# A nanobody against a Sel1 repeat protein

## The starting interface

We start with a 116-residue nanobody set against a Sel1 repeat family protein from a Nitrosomonadaceae bacterium. All structures and binding outcomes here are computed predictions, and none has been measured.

Target: MNNESDDFIDDLKYALDAWIREDYKTAYKVLLPLAEQEDTGAQFLIGLMYSSGLGVSQDIKTAFKWFRLAADQGDPDAQYVLGVSYDWGETVPKGCLGEGVPKDYKEALKWYRLSAEQGFAEAQYNLGVLHYHGRGVLQDHEEAAKWWKLAAEQKLEIAQWNLEMMHENSLN

Starting binder: QVQLQESGGGLVQAGGSLRLSCVASGRTISSYIMVWFRQAPGKERKFVAAIWGGRTLYAESVKGRFTISRDNAKNTVHLQMNSLKPEDTAVYYCHSISYDTAEQYWGKGTQVTVSS

A model of the two together, with the target as the first chain:
Amino acid sequence: MNNESDDFIDDLKYALDAWIREDYKTAYKVLLPLAEQEDTGAQFLIGLMYSSGLGVSQDIKTAFKWFRLAADQGDPDAQYVLGVSYDWGETVPKGCLGEGVPKDYKEALKWYRLSAEQGFAEAQYNLGVLHYHGRGVLQDHEEAAKWWKLAAEQKLEIAQWNLEMMHENSLN
Amino acid sequence: QVQLQESGGGLVQAGGSLRLSCVASGRTISSYIMVWFRQAPGKERKFVAAIWGGRTLYAESVKGRFTISRDNAKNTVHLQMNSLKPEDTAVYYCHSISYDTAEQYWGKGTQVTVSS
Repeated sequence: MNNESDDFIDDLKYALDAWIREDYKTAYKVLLPLAEQEDTGAQFLIGLMYSSGLGVSQDIKTAFKWFRLAADQGDPDAQYVLGVSYDWGETVPKGCLGEGVPKDYKEALKWYRLSAEQGFAEAQYNLGVLHYHGRGVLQDHEEAAKWWKLAAEQKLEIAQWNLEMMHENSLN
Repeated sequence: QVQLQESGGGLVQAGGSLRLSCVASGRTISSYIMVWFRQAPGKERKFVAAIWGGRTLYAESVKGRFTISRDNAKNTVHLQMNSLKPEDTAVYYCHSISYDTAEQYWGKGTQVTVSS
């Protein structure tokens, strides 16, 4: 009798359990059909496997394709990852997220905004950085502060530090 | 580095409720896959629930009774456990997987005991 039959019949649950046991080959084998059936969780996890070389050889370009599929379906984690990819672009070292993707602040803004609007703290922070410096958008310190406040409310310390620096500069 | 600390376990009568918390320190949990596992004495660890982004995932044995949630402002993941059964007795572990490195972190566990 299989003690796990009622807890492991969901392929995504099974894949995540295999992943945590570091059985990445099994995780990949189970996840791939789910990702091909457009499950966004599976698409994100497969993307993470390719970006980190888990169960497959590291392949940042393949990871980006999977993240793009999940992001197109509204997954905020994948949208954040796409934002980072376009924010840094081909200027990143080989083997890093963004390799082979043209740097494009307008695309980065688009993806960060979609993720930030869903409450993703790191996306809120990076969106603020782009507004603060006028990257792909007209410089707007008030918009930057708005996003940094939301990220700081989620305990992202760098956002709080930037807000404090802005307030010190405005008093001078 | 993420450090995970569970709390909220204890002794409860069958049919009762408990709310577990897992407080993370070091980094924000918004860029992690957060998971609850449980392990009964002499048995293998079993998946309970996971959350990442807006997605939640539950073991079939706990669907409708347990709810995983995330409070990013407190850097905390919760497991609300209702309609508890003696079969839910276990040590409950919080677990995380980093989005950027895929590194895994475990908490020390919190005991839940459900008496009939």

Numbering is sequential along each chain, with no antibody scheme. The binder's V35, F37, H95, I97, Q104 and W106 gather around I20, on a target helix. In CDR2, W52 lies against target G41, F44 and L45. In CDR3, Y99 reaches target F44, D77 and F120, while S30 in CDR1 hydrogen-bonds to target E122. We build each variant on the best design so far, the template, and compare the two.

## CDR1 and its partners across the binding face

Our first variant has S to T at position 30 and Y to V at position 99; predicted binding is enhanced. T30 trades serine's hydrogen bond to target E122 for one to the A121 backbone, and packs against target F120, which suits its extra methyl group. V99 keeps tyrosine's packing partners without the hydrogen bond to target D77, and binder G53 also loses its bond to D77. We cannot divide the credit, and both mutations enter the template.

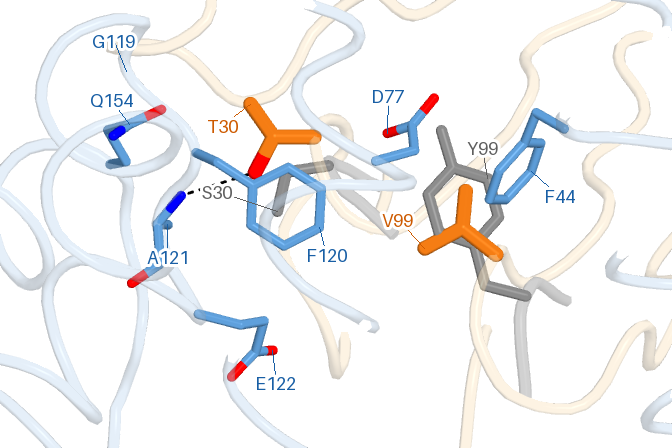
Y to V at position 99 and S to T at position 30, old side chains gray and new ones orange, with target residues including F44, D77, F120 and A121 in blue. Dashes in these pictures mark polar contacts in a single prediction; only those that persist from model to model count as bonds in the text.

According to the structural model, S to R at position 31 with L to F at position 57 greatly decreases binding. In the template, S31 hydrogen-bonds to target E122, and L57 rests on target L12 and K13. The variant cannot be placed reliably, so crowding by the larger side chains is only a guess. We keep the template.

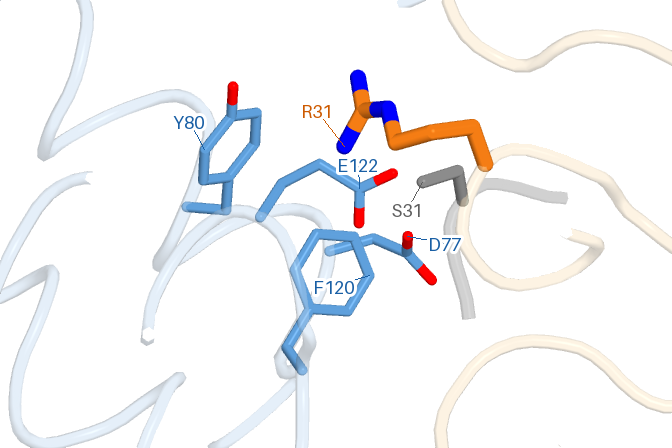
S to R at position 31, with target D77, Y80, F120 and E122.

For T to L at position 28 with I to E at position 33, we compute much weaker binding. T28 normally contacts target A121 and L156, while I33 grazes target F44 and L45. A charge beside those hydrophobic residues could be costly, but again we have no trustworthy structure to inspect. Neither mutation stays.

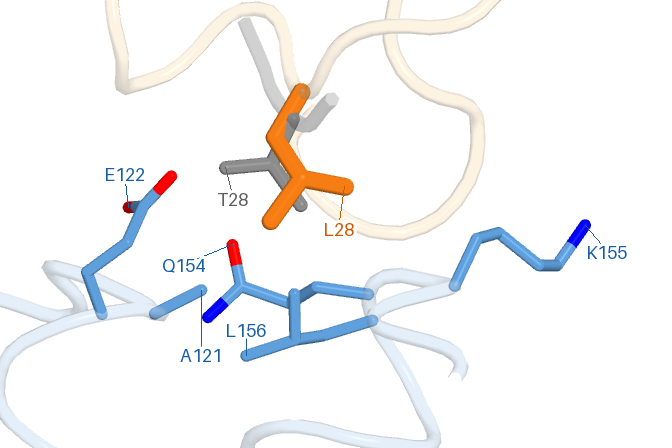
T to L at position 28, with target A121, E122 and L156.

## The helical face and the F120 patch

Now take W to F at position 52; modelled binding is enhanced. Tryptophan spans target L12, L16 and G41, whereas phenylalanine packs against G41, and binder R55 loses its hydrogen bond to target T40. These contacts do not explain the gain, though the smaller ring may fit more easily. F52 joins the template.

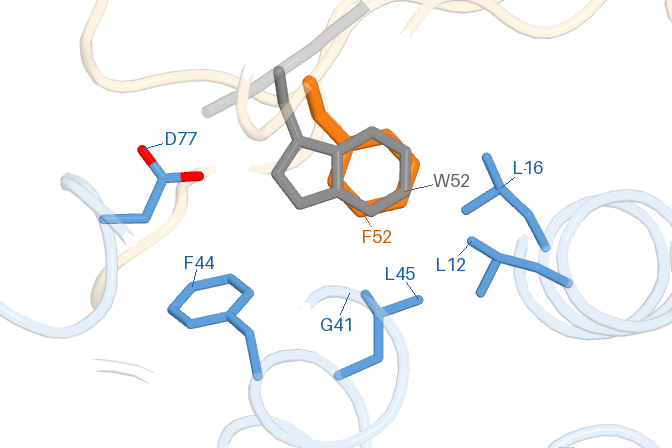
W to F at position 52, with target L12, L16, G41, F44 and L45.

The model says that V to L at position 35 decreases binding. Valine sits on target I20, but leucine reaches target L16 instead, and binder I97 also comes off I20. The longer side chain probably disturbs this hydrophobic cluster, at a cost that a new hydrogen bond from binder S31 to target E122 does not repay. We retain valine.

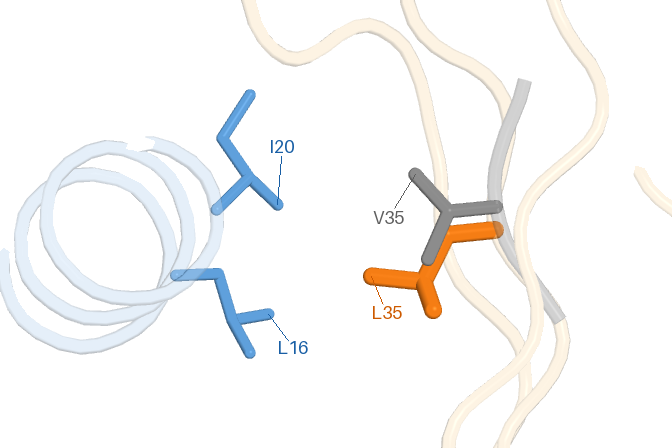
V to L at position 35, with target L16 and I20.

Computed for S to F at position 31: far weaker binding. Serine lightly touches target F120 and E122, and the new ring only brushes F120. Meanwhile, binder T28 loses its hydrogen bond to E122 and binder V99 leaves F120. Bulk here seems to unsettle the neighbours without offering useful aromatic packing, so the template stands.

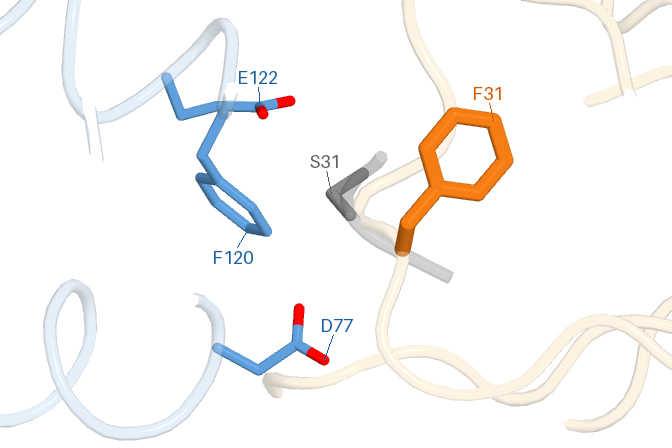
S to F at position 31, with target D77, F120 and E122.

## CDR2 and the surface around target D77

This variant has S to A at position 31 and R to N at position 55; predicted binding is enhanced. A31 skims the same target residues as serine. N55 gives up arginine's salt bridge with target D39 and only grazes target L12 and G41. Binder I97 leaves target W19, but the G53 backbone regains its hydrogen bond to target D77, perhaps reflecting a better-seated CDR2. We carry both mutations forward without knowing which helps.

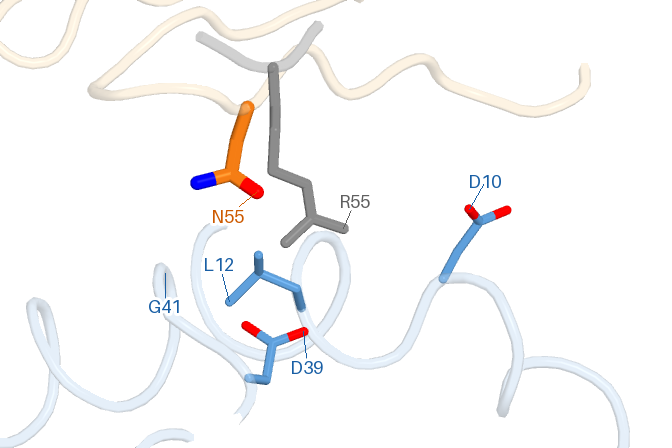
R to N at position 55, with target L12, D39 and G41.

In the model, combining G to Y at position 53, N to Q at position 55 and A to I at position 59 sharply decreases binding. Y53 exchanges glycine's bond to target D77 for packing on P76, Q118, G119 and F120, with hydrogen bonds to the Q118 and G119 backbones. Binder positions 55 and 59 remain marginal contacts. Elsewhere, binder R45 loses a backbone bond to target R21, and F52 leaves target L12. Accommodating tyrosine may shift the binder, although we cannot isolate its effect. We discard all three.

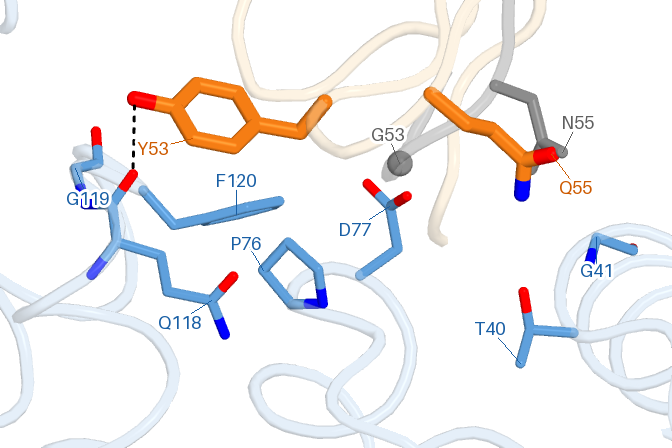
G to Y at position 53 and N to Q at position 55, with target T40, P76, D77, Q118 and F120.

For G to L at position 54, we compute tighter binding. Glycine hardly reaches target D75, while leucine lies across G74, D75 and P76. Covering that backbone and proline ring plausibly explains the gain, possibly helped by a new salt bridge from binder R27 to target E122. L54 goes into the template.

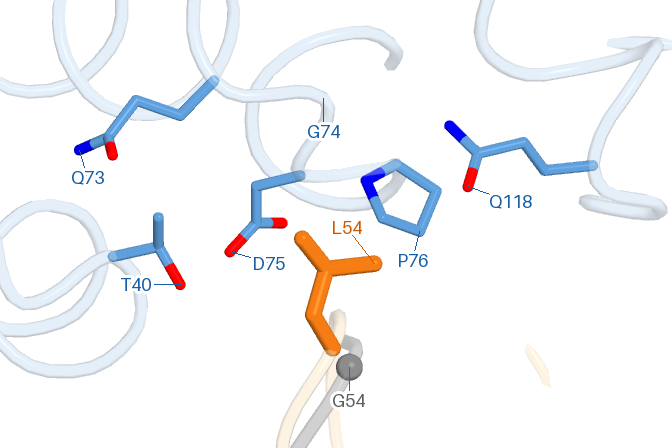
G to L at position 54, with target G74, D75 and P76.

## Where the three CDR loops meet the target

Next come I to V at position 29, Y to L at position 32 and D to L at position 100; predicted binding is enhanced. Positions 29 and 32 make no lasting target contact before or after. At 100, an aspartate against target Y80 becomes a leucine against target V84, a plausible hydrophobic match. Binder A31 also settles onto target F120 and E122, while the R27 salt bridge disappears. The gain belongs to the set, and we adopt it whole.

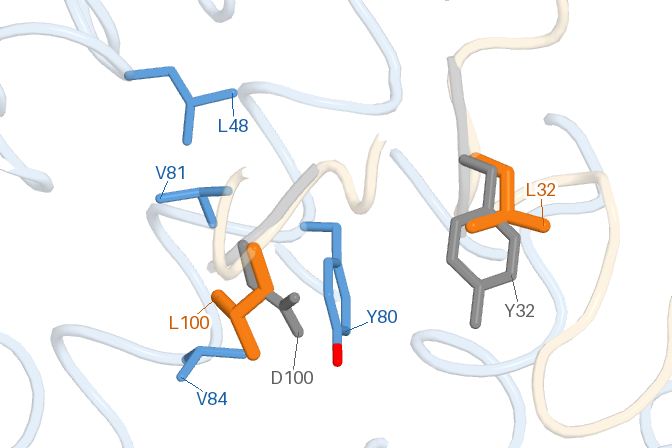
D to L at position 100 and Y to L at position 32, with target L48, Y80, V81 and V84.

According to the model, F to K at position 52 with L to H at position 54 decreases binding. Where phenylalanine covers target G41 and L45, lysine lies along F44 and forms salt bridges with D75 and D77. H54 leaves leucine's patch to hydrogen-bond with target Q118. Binder G53 loses its bond to D77, and V35 comes off target I20. The new polar contacts apparently cannot repay the lost packing and the cost of shedding water. We keep the template.

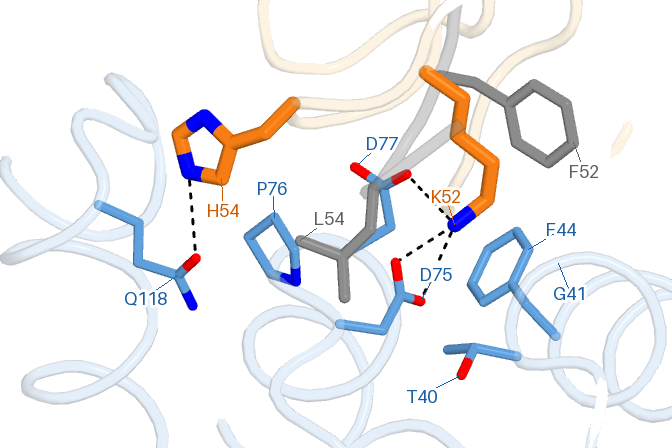
F to K at position 52 and L to H at position 54, with target F44, D75, D77 and Q118.

Computed for T to M at position 30 with I to Y at position 33: much weaker binding. T30 holds target F120 and the A121 backbone, whereas methionine, lacking a hydroxyl, lands on target F44 and D77. Position 33 touches target L16 either way. With binder L57 now reaching target I9 and V35 leaving I20, the nanobody appears to have shifted. Neither mutation is kept.

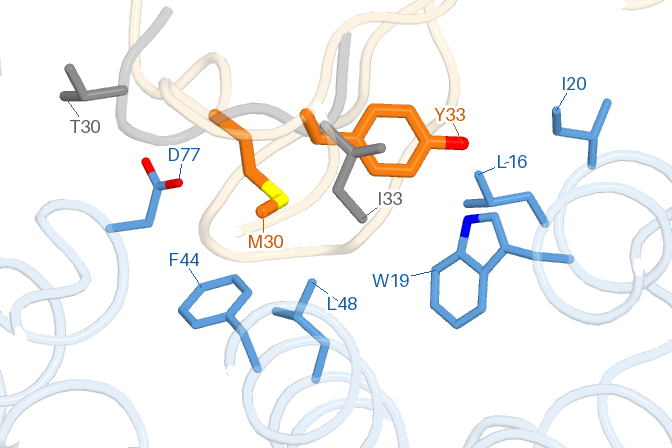
T to M at position 30 and I to Y at position 33, with the old binder laid onto the new pose beside target L16, F44 and D77.

Now we combine T to S at position 30, A to S at position 31 and F to W at position 52; predicted binding is greatly diminished. S30 keeps the bond to target A121 and adds one to Q154, but stops packing on F120. S31 loses packing against target E122, while W52 adds target L12 and L16. The binder's T28 and G53 backbones lose their bonds to target E122 and D77, respectively. This fits the earlier preference for F52 without isolating it, and the template stays.

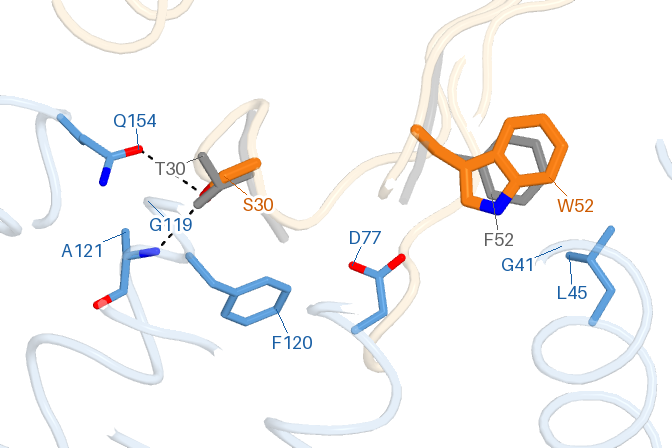
F to W at position 52 and T to S at position 30, with target G41, L45, F120, A121 and Q154.

## Around target D77 and I20

The model finds that G to Q at position 53 strongly decreases binding. The backbone bond to target D77 goes, and glutamine merely brushes D75 and D77. Binder L54 also loses target D75, and I97 loses target I20. Our first variant improved despite losing that same bond, so the likelier problem is that this loop tolerates a large side chain poorly. Glycine stays.

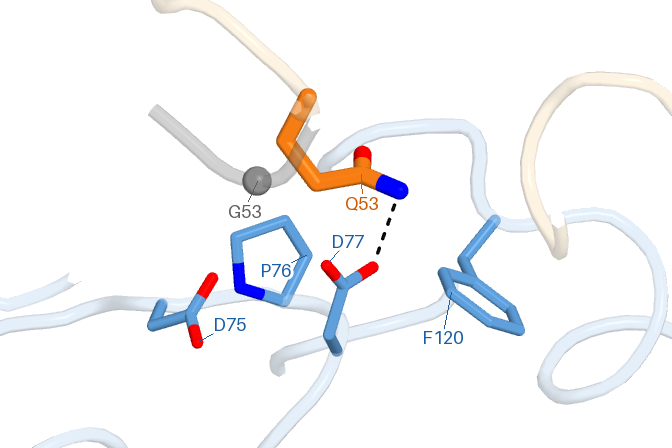
G to Q at position 53, with target D75, P76, D77 and F120.

For H to I at position 95, we compute essentially unaltered binding. Both side chains rest on target I20. Binder Q104 gains contact with I20 as V35 loses it, and F37 picks up target D17, suggesting an even exchange. The template keeps histidine.

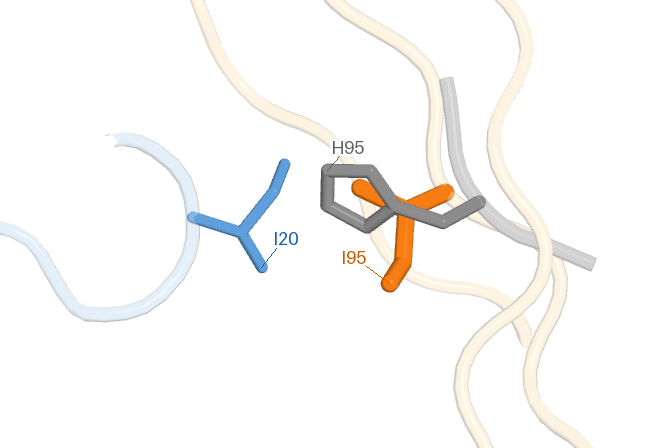
H to I at position 95, with target I20.

## The whole interface

Our best design is the template that took up V29, L32 and L100, on top of T30, A31, F52, L54, N55 and V99. Its interface is modelled with confidence, and it is predicted to bind far better than the start.

Final binder: QVQLQESGGGLVQAGGSLRLSCVASGRTVTALIMVWFRQAPGKERKFVAAIFGLNTLYAESVKGRFTISRDNAKNTVHLQMNSLKPEDTAVYYCHSISVLTAEQYWGKGTQVTVSS

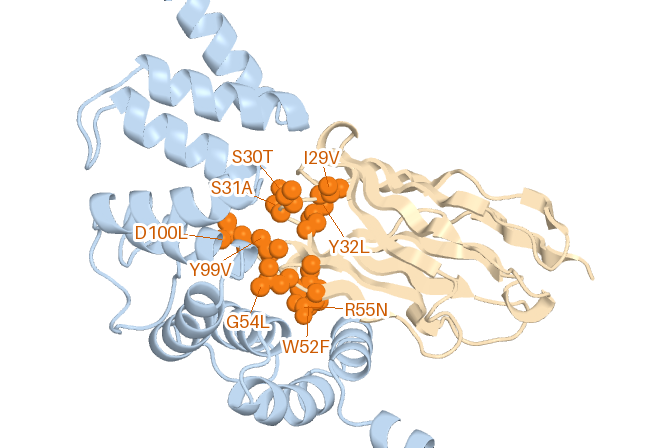
The final complex, target pale blue and binder pale orange, with side chains that differ from the start as orange spheres.

So what does this target want? The predictions favor a hydrophobic cluster around target I20, built from binder V35, F37, H95, I97 and W106. Valine does better than leucine at 35, while 95 also accepts isoleucine. In CDR2, single mutations support phenylalanine at 52 over target G41 and L45, glycine at 53 beside target D77, and leucine at 54 across target G74 to P76.

With less certainty, since these mutations arrived in groups, the predictions favor threonine at 30, alanine at 31 and valine at 99 around target F120, and leucine at 100 against target V84. They argue against bulk at binder positions 31 and 53, and more tentatively against charge at 33 or 52. On this surface, compact, well-fitted packing is generally predicted to serve better than extra polar contacts that displace their neighbours.